Mutational analysis of a minibinder against a FAS1-like dehydratase domain

The target, a FAS1-like dehydratase domain-containing protein from Actinomycetota, has the sequence: MNVIERWRSLVGERSQPVVNLVERGAVRKFAEAIGDPNPLYVDEEAAKKSRYAGLIAPPTFPRTFEYGRIEDMYWPDSGMIHGEHRVSYEHGPLKVGDEIHCYTEFKSYDEKESRGGLLGFIVLERFGEGSGGERLFTMSDTAIVTPTLRKTLGT

The starting design, a 63-residue minibinder, has the sequence: RLEIVEKNGRGLRVRQFDEDDKEIFRYETTAPADKIAVYDGRPFYVYRIMYLGRPVSLAFPKN

Co-folded model of the target and the binder:
Amino acid sequence: MNVIERWRSLVGERSQPVVNLVERGAVRKFAEAIGDPNPLYVDEEAAKKSRYAGLIAPPTFPRTFEYGRIEDMYWPDSGMIHGEHRVSYEHGPLKVGDEIHCYTEFKSYDEKESRGGLLGFIVLERFGEGSGGERLFTMSDTAIVTPTLRKTLGT
Amino acid sequence: RLEIVEKNGRGLRVRQFDEDDKEIFRYETTAPADKIAVYDGRPFYVYRIMYLGRPVSLAFPKN
Repeated sequence: MNVIERWRSLVGERSQPVVNLVERGAVRKFAEAIGDPNPLYVDEEAAKKSRYAGLIAPPTFPRTFEYGRIEDMYWPDSGMIHGEHRVSYEHGPLKVGDEIHCYTEFKSYDEKESRGGLLGFIVLERFGEGSGGERLFTMSDTAIVTPTLRKTLGT
Repeated sequence: RLEIVEKNGRGLRVRQFDEDDKEIFRYETTAPADKIAVYDGRPFYVYRIMYLGRPVSLAFPKN
């Protein structure tokens, strides 16, 4: 099976879970690094008075988490163009103290004609679930496979 | 429900919806990220936006 055929067979496959804890110290450090010392991230007394009743993490904090790997997923060293990064939350922010079960999923592989040949589009999802299995956040990243790389990988 | 789409350092869209899926907030820019921050040895594009009258920073991996 060539790499393109392998990618198509991986659609819907998920990694093993990795458990991440939303740690107070890590949240503070991340908030400071990105220049957002929001009281909700760093001031316990202010956060307890908020509608969240405690410290929360910045919306992009899950980018710091560990995620599992999908077995047998080839990822090229070059020839990929990074597209959009998406983050969505269904039920509000992550809270300090949350234990989150995180996965990588190979979401899709699609091809589209372009003037330079056939482009490939990979979407990977990285997401986290709470203890009850509820989806807390979903991140997706798009990578574009150049026509030259796609042709090489499809042989 | 909150949705953020970052355009690899070249723009950002933030949308927020209430429980009835009505859009209650929208911000969109094609401007470059405001700075690059480093966390745990990894670079991030950082956007500084106004959200409900309050400055907020949003950081995405630089790749």

The site on the target comprises a strand from H82 to Y89, helical residues including F30, I34, T60 and R63, and loop residues such as G35, D36 and P59. The binder's first strand pairs with the target strand, while its fourth to sixth strands meet the helices and loops. All structures and outcomes here are computed predictions, untested by experiment. Mutations always name binder residues, and the starting design is the first running best.

1. E6I replaces a glutamate hydrogen-bonded to target H85, and Y39I a tyrosine lying against target K29, F30, A33 and T64. Against the running best, the variant loses on predicted affinity. It cannot be placed reliably on the target, so its contacts are unknown and neither mutation can be singled out.

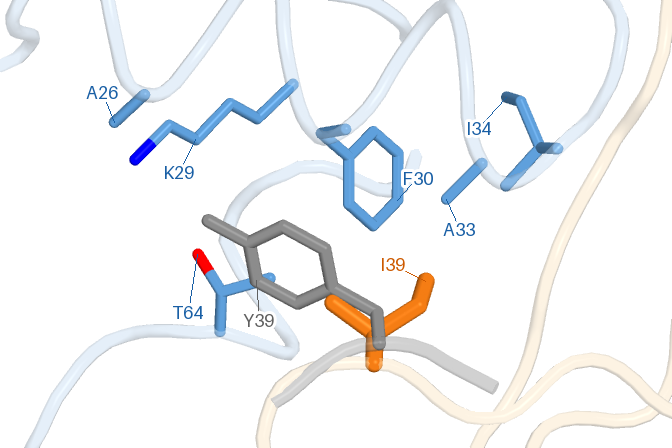
Y39I beside target K29, F30, A33 and T64, with the old side chain gray, the new one orange and the target's residues blue. Each close-up shows one of several predicted models, with close polar atoms joined by dashes; the text follows the consensus of the predictions, so the two can differ.

2. R48S removes an arginine that hydrogen-bonds to the backbone of target G35. Under this mutation, modelled binding is essentially unaffected, and the running best stands. The serine makes no lasting contact, which suggests that the arginine's bond contributes little.

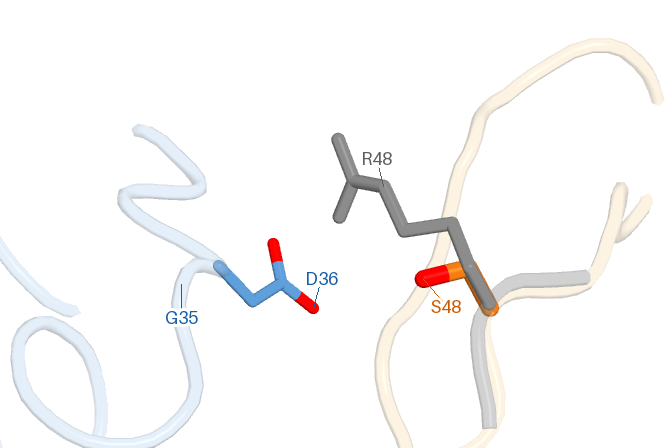
R48S with target G35 and D36.

3. N8A removes an asparagine bonded to the backbone of target H82, and S57N replaces a serine bonded to target I34 and D36. When both are applied, contact with the target should persist about unchanged, and neither is kept. The alanine only grazes target H82 and G83, while the new asparagine retains the serine's bonds and adds one to target G35. Binder E6, R48 and R54 lose hydrogen bonds, so gains and losses may cancel.

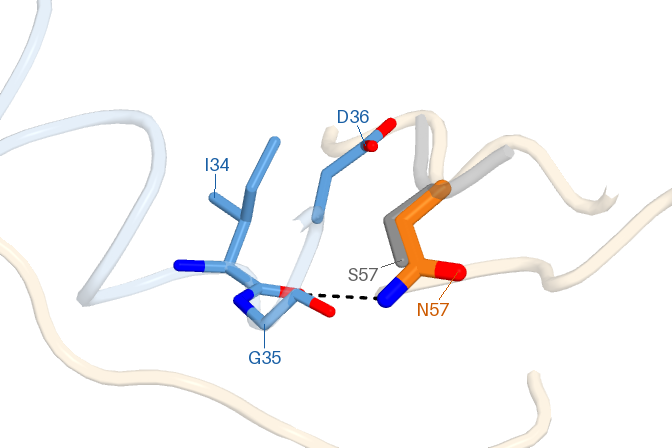
S57N with target I34, G35 and D36.

4. R42M replaces an arginine that hydrogen-bonds to the backbone of target R63. It yields a binder predicted to grip the target about as firmly as the running best, which remains in place. The methionine finds no stable partner, so this arginine's bond also appears dispensable.

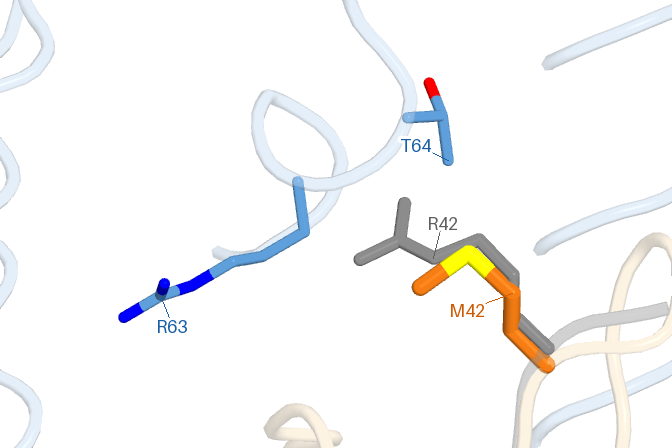
R42M with target R63 and T64.

5. E6D shortens the glutamate that bonds to target H85 through both backbone and side chain. Predicted affinity goes up, and the variant becomes the running best. The aspartate keeps both interactions. Nearby, binder E3 gains a salt bridge with target R86, and binder I4 and N8 settle against target P59 and H85, respectively, although binder R54 loses its bond to target N38. The shorter side chain may let the paired strands sit closer while offering histidine the same carboxylate.

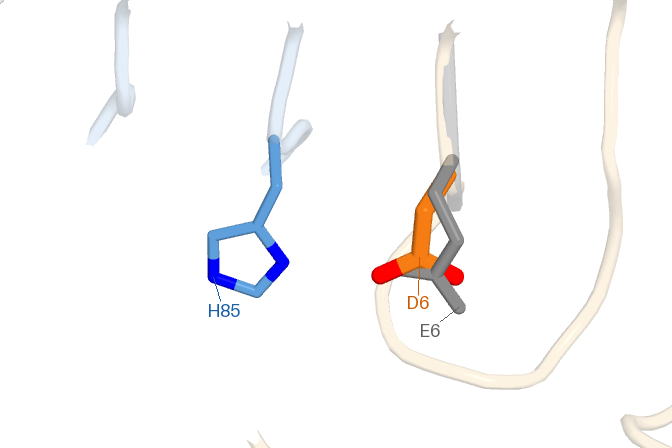
E6D with target H85.

6. K35F replaces a lysine that only brushes target I34 and G35. Against the running best, the variant wins on predicted affinity, and the mutation is carried forward alongside E6D. The phenylalanine rests on target I34, and binder L58 gains contact with target T60. A nonpolar ring probably covers the isoleucine better than a flexible, charged chain can.

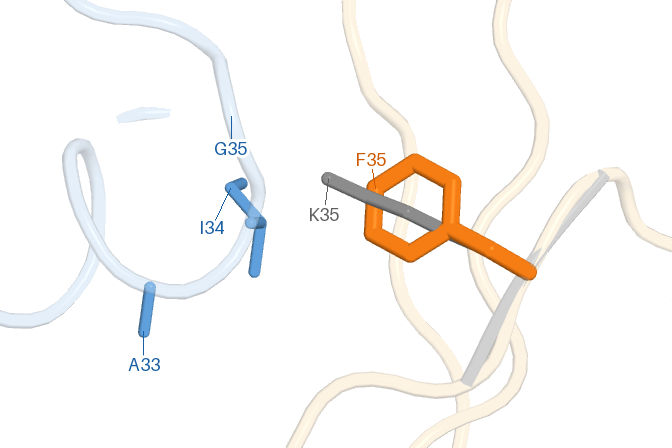
K35F with target A33, I34 and G35.

7. F60Y adds a hydroxyl to the phenylalanine seated against target T60, H85 and V87. Under this mutation, modelled binding is much worse, and it is discarded. The tyrosine touches target R63 but leaves V87, while binder D6 loses its side-chain bond to target H85 and binder N8 its bond to target H82. The hydroxyl seems to find no room, displacing the ring and disturbing its neighbours.

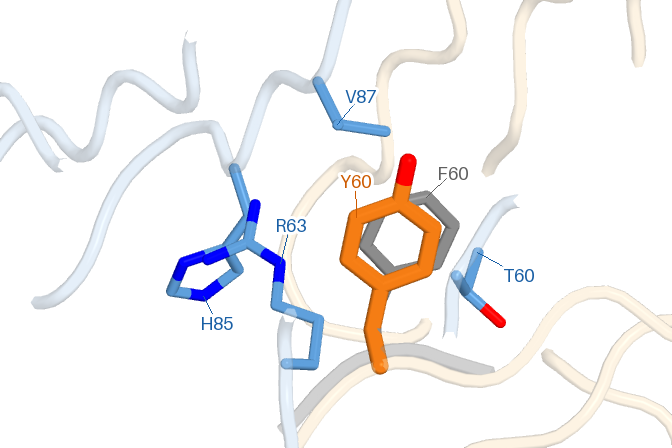
F60Y with target T60, R63, H85 and V87.

8. K7P replaces a lysine that, in the running best, lightly touches target E84, and Y51D a tyrosine with no consistent target contact. When both are applied, contact with the target should weaken greatly, and the pair is dropped. No trustworthy bound arrangement emerges. Proline could distort the pairing strand and aspartate could destabilize the binder's sheet, but the two effects cannot be separated.

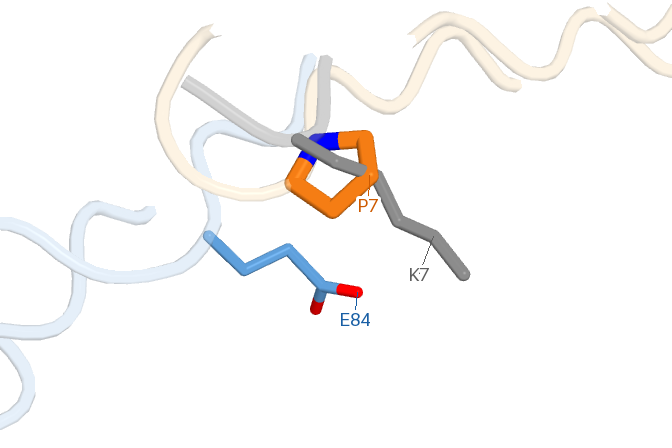
K7P with target E84.

9. R48Y places an aromatic ring where arginine bonds to the backbone of target G35. It yields a binder predicted to grip far less firmly than the running best, and is not retained. The tyrosine merely skims target I34 and G35. Since serine was tolerated here on an earlier design, the lost bond is an unlikely cause. A rigid ring may fit poorly, though the contacts do not explain so large a decline.

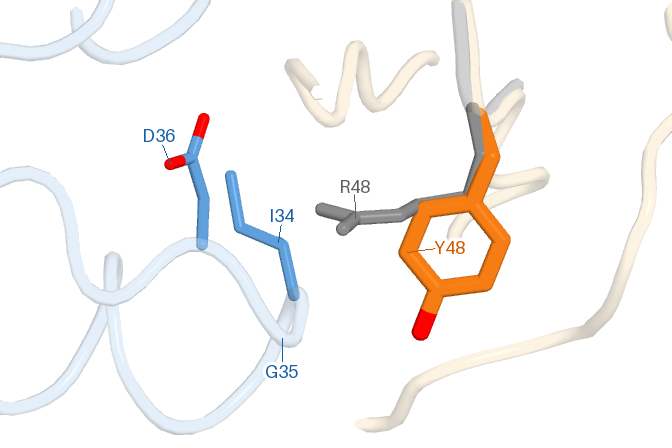
R48Y with target I34, G35 and D36.

10. R1M replaces an arginine lying against target E90, and R13Q another that sits near the like charge of target R86. Predicted affinity goes up sharply, and both mutations enter the running best. The methionine still touches target E90, whereas the glutamine has no regular partner. Binder E3, I4 and K7 gain close contact with target R86, V87 and E84, respectively. Relief of repulsion plausibly tightens the strand pairing, but neither mutation is tested alone.

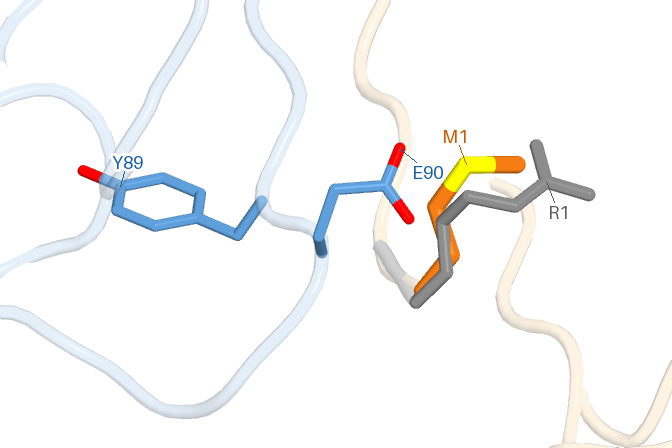
R1M with target Y89 and E90.

11. L2P replaces a leucine whose backbone pairs with target Y89. Against the running best, the variant loses on predicted affinity and is set aside. The proline keeps a backbone bond and lies against Y89, but binder I4 leaves target P59, and binder S57 and N63 lose bonds to target G35 and H85. Proline's constrained backbone may shift how the strand sits.

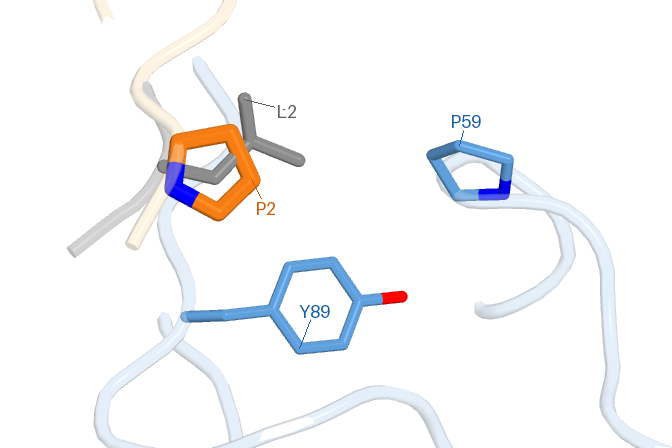
L2P with target P59 and Y89.

12. F60Y is applied again, now with R1M and R13Q present, to the ring that contacts target T60, H85 and V87. Modelled binding is much worse, so phenylalanine stays. Once more the tyrosine exchanges target V87 for R63, and binder D6 loses its side-chain bond to target H85. The repetition points to a local misfit.

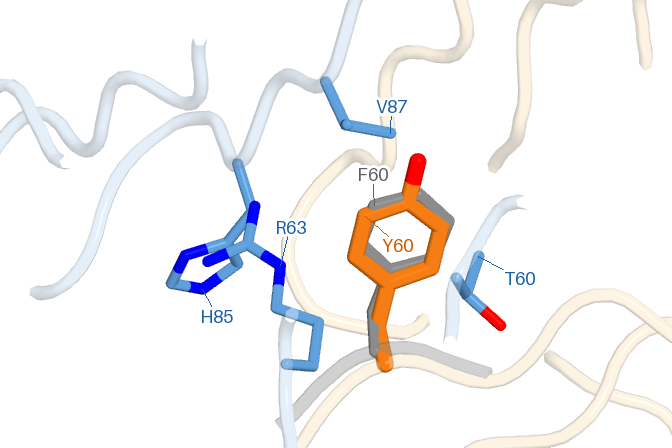
F60Y beside target T60, R63, H85 and V87.

13. V56L enlarges a valine at the fringe of target D36, and L58Q replaces a leucine resting on target T60. When both are applied, contact with the target should weaken markedly, and neither is kept. The new leucine remains peripheral, the glutamine only grazes target P59 and T60, and binder D6 and S57 lose bonds to target H85 and G35. Lost nonpolar contact at binder position 58 is a plausible cause, although V56L may contribute.

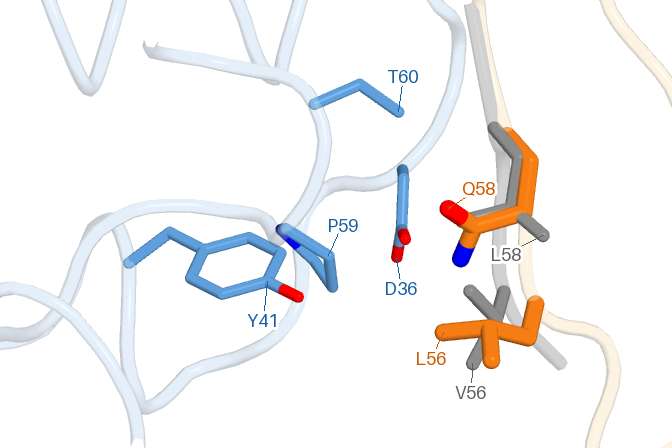
L58Q and V56L with target D36, Y41, P59 and T60.

14. F60W enlarges the ring held by target T60, H85 and V87. It yields a binder expected to grip far less firmly, leaving the running best unchanged. The tryptophan keeps those partners and also reaches target R63 and R86, yet the side-chain bond from binder D6 to target H85 disappears, as it does with tyrosine. Both larger rings apparently crowd this region, so wider contact need not mean a better fit.

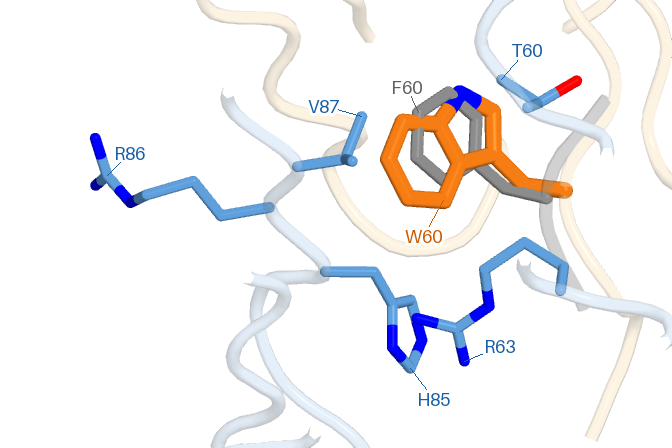
F60W with target T60, R63, H85, R86 and V87.

15. L2F replaces the leucine paired with target Y89, and R54F an arginine that now just reaches target N38. Predicted affinity goes down, and the pair is rejected. Binder F2 keeps the backbone bond and binder F54 makes no sustained contact, while binder I4 leaves target V87 and binder N8 loses its bond to target H82. Neither ring appears to offer anything in return, but their shares of the loss are unresolved.

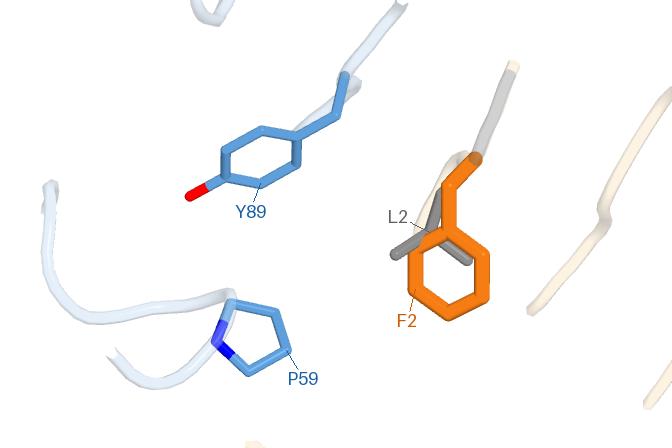
L2F with target P59 and Y89.

16. Y39E replaces the tyrosine spanning target K29, F30, A33 and T64. Against the running best, the variant loses on predicted affinity and is not adopted. The glutamate retains only F30 and A33, forming no salt bridge with K29, and binder V46 leaves target I34. This largely nonpolar patch seems to prefer a broad ring to a charge.

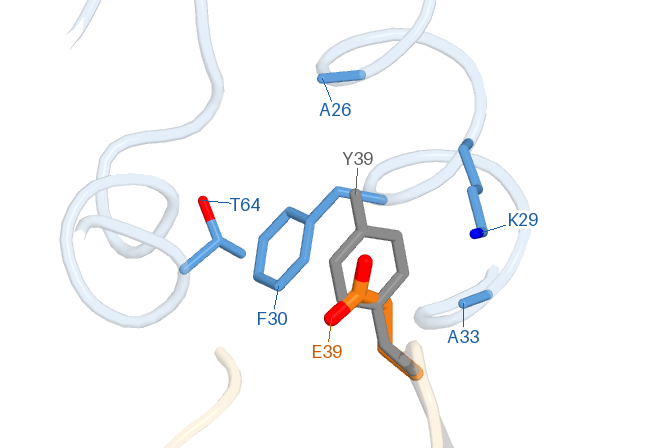
Y39E with target K29, F30, A33 and T64.

17. K7R replaces the lysine that now lies against target E84 and forms a salt bridge with it. Under this mutation, modelled binding is about the same, and lysine is retained. The arginine preserves the salt bridge, suggesting that either positive side chain serves.

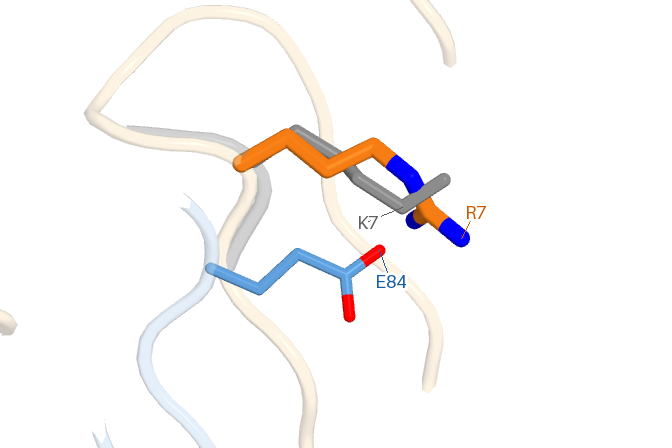
K7R with target E84.

18. A37G strips the methyl group that touches target I34, and S57Q lengthens the serine bonded to target I34, G35 and D36. When both are applied, contact with the target should weaken substantially, and both are discarded. The glutamine keeps the serine's bonds, but the glycine only skims target A33, and binder V46 also leaves I34. Uncovering that isoleucine and loosening a strand with glycine could account for the loss, though the glutamine's bulk cannot be excluded.

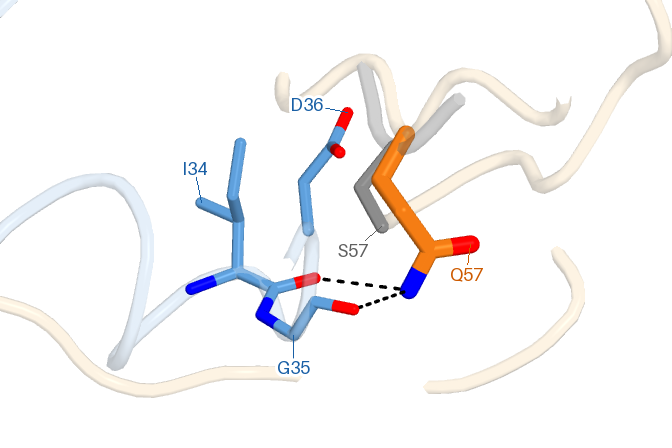
S57Q with target I34, G35 and D36.

The best design overall is variant 10, which carries R1M, E6D, R13Q and K35F. Its modelled interface is confident, and its predicted binding is far better than that of the starting design.

Its sequence is: MLEIVDKNGRGLQVRQFDEDDKEIFRYETTAPADFIAVYDGRPFYVYRIMYLGRPVSLAFPKN

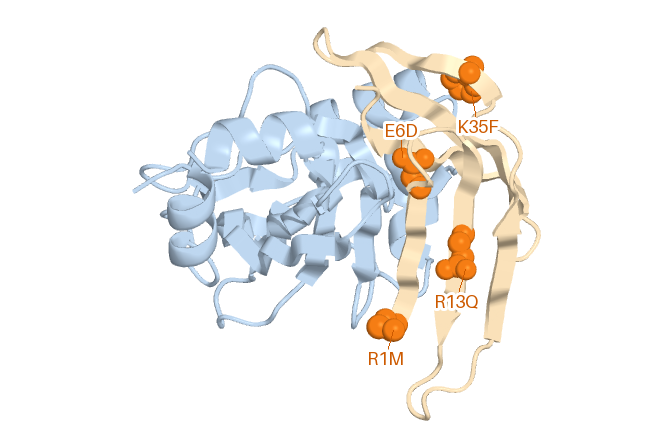
The final complex, with the target pale blue, the binder pale orange and the side chains that differ from the start as orange spheres.

The predictions favor a binder whose first strand pairs, through positions 2, 4 and 6, with target Y89, V87 and H85. Along that strand they favor aspartate at position 6 and retain complementary charges: binder E3 opposite target R86, and lysine or arginine at position 7 opposite target E84. Neutral residues at binder positions 1 and 13 are favored as a pair, possibly because one positive charge near target R86 is removed.

On the helical side, the predictions favor nonpolar cover for target I34, supplied by binder F35, A37, V46 and A59, and a tyrosine at position 39 across the patch around target F30. Binder S57 bonds to the adjoining loop, binder L58 rests on target T60, and binder F60 fits among target T60, H85 and V87. The hydrogen bonds from binder R42 and R48 appear optional.

The changes to avoid, by the same predictions, are larger rings at binder position 60, tyrosine at 48, glutamate at 39 and proline at 2. Proline at 7, glycine at 37 and glutamine at 58 also merit caution, although each is seen only alongside another mutation.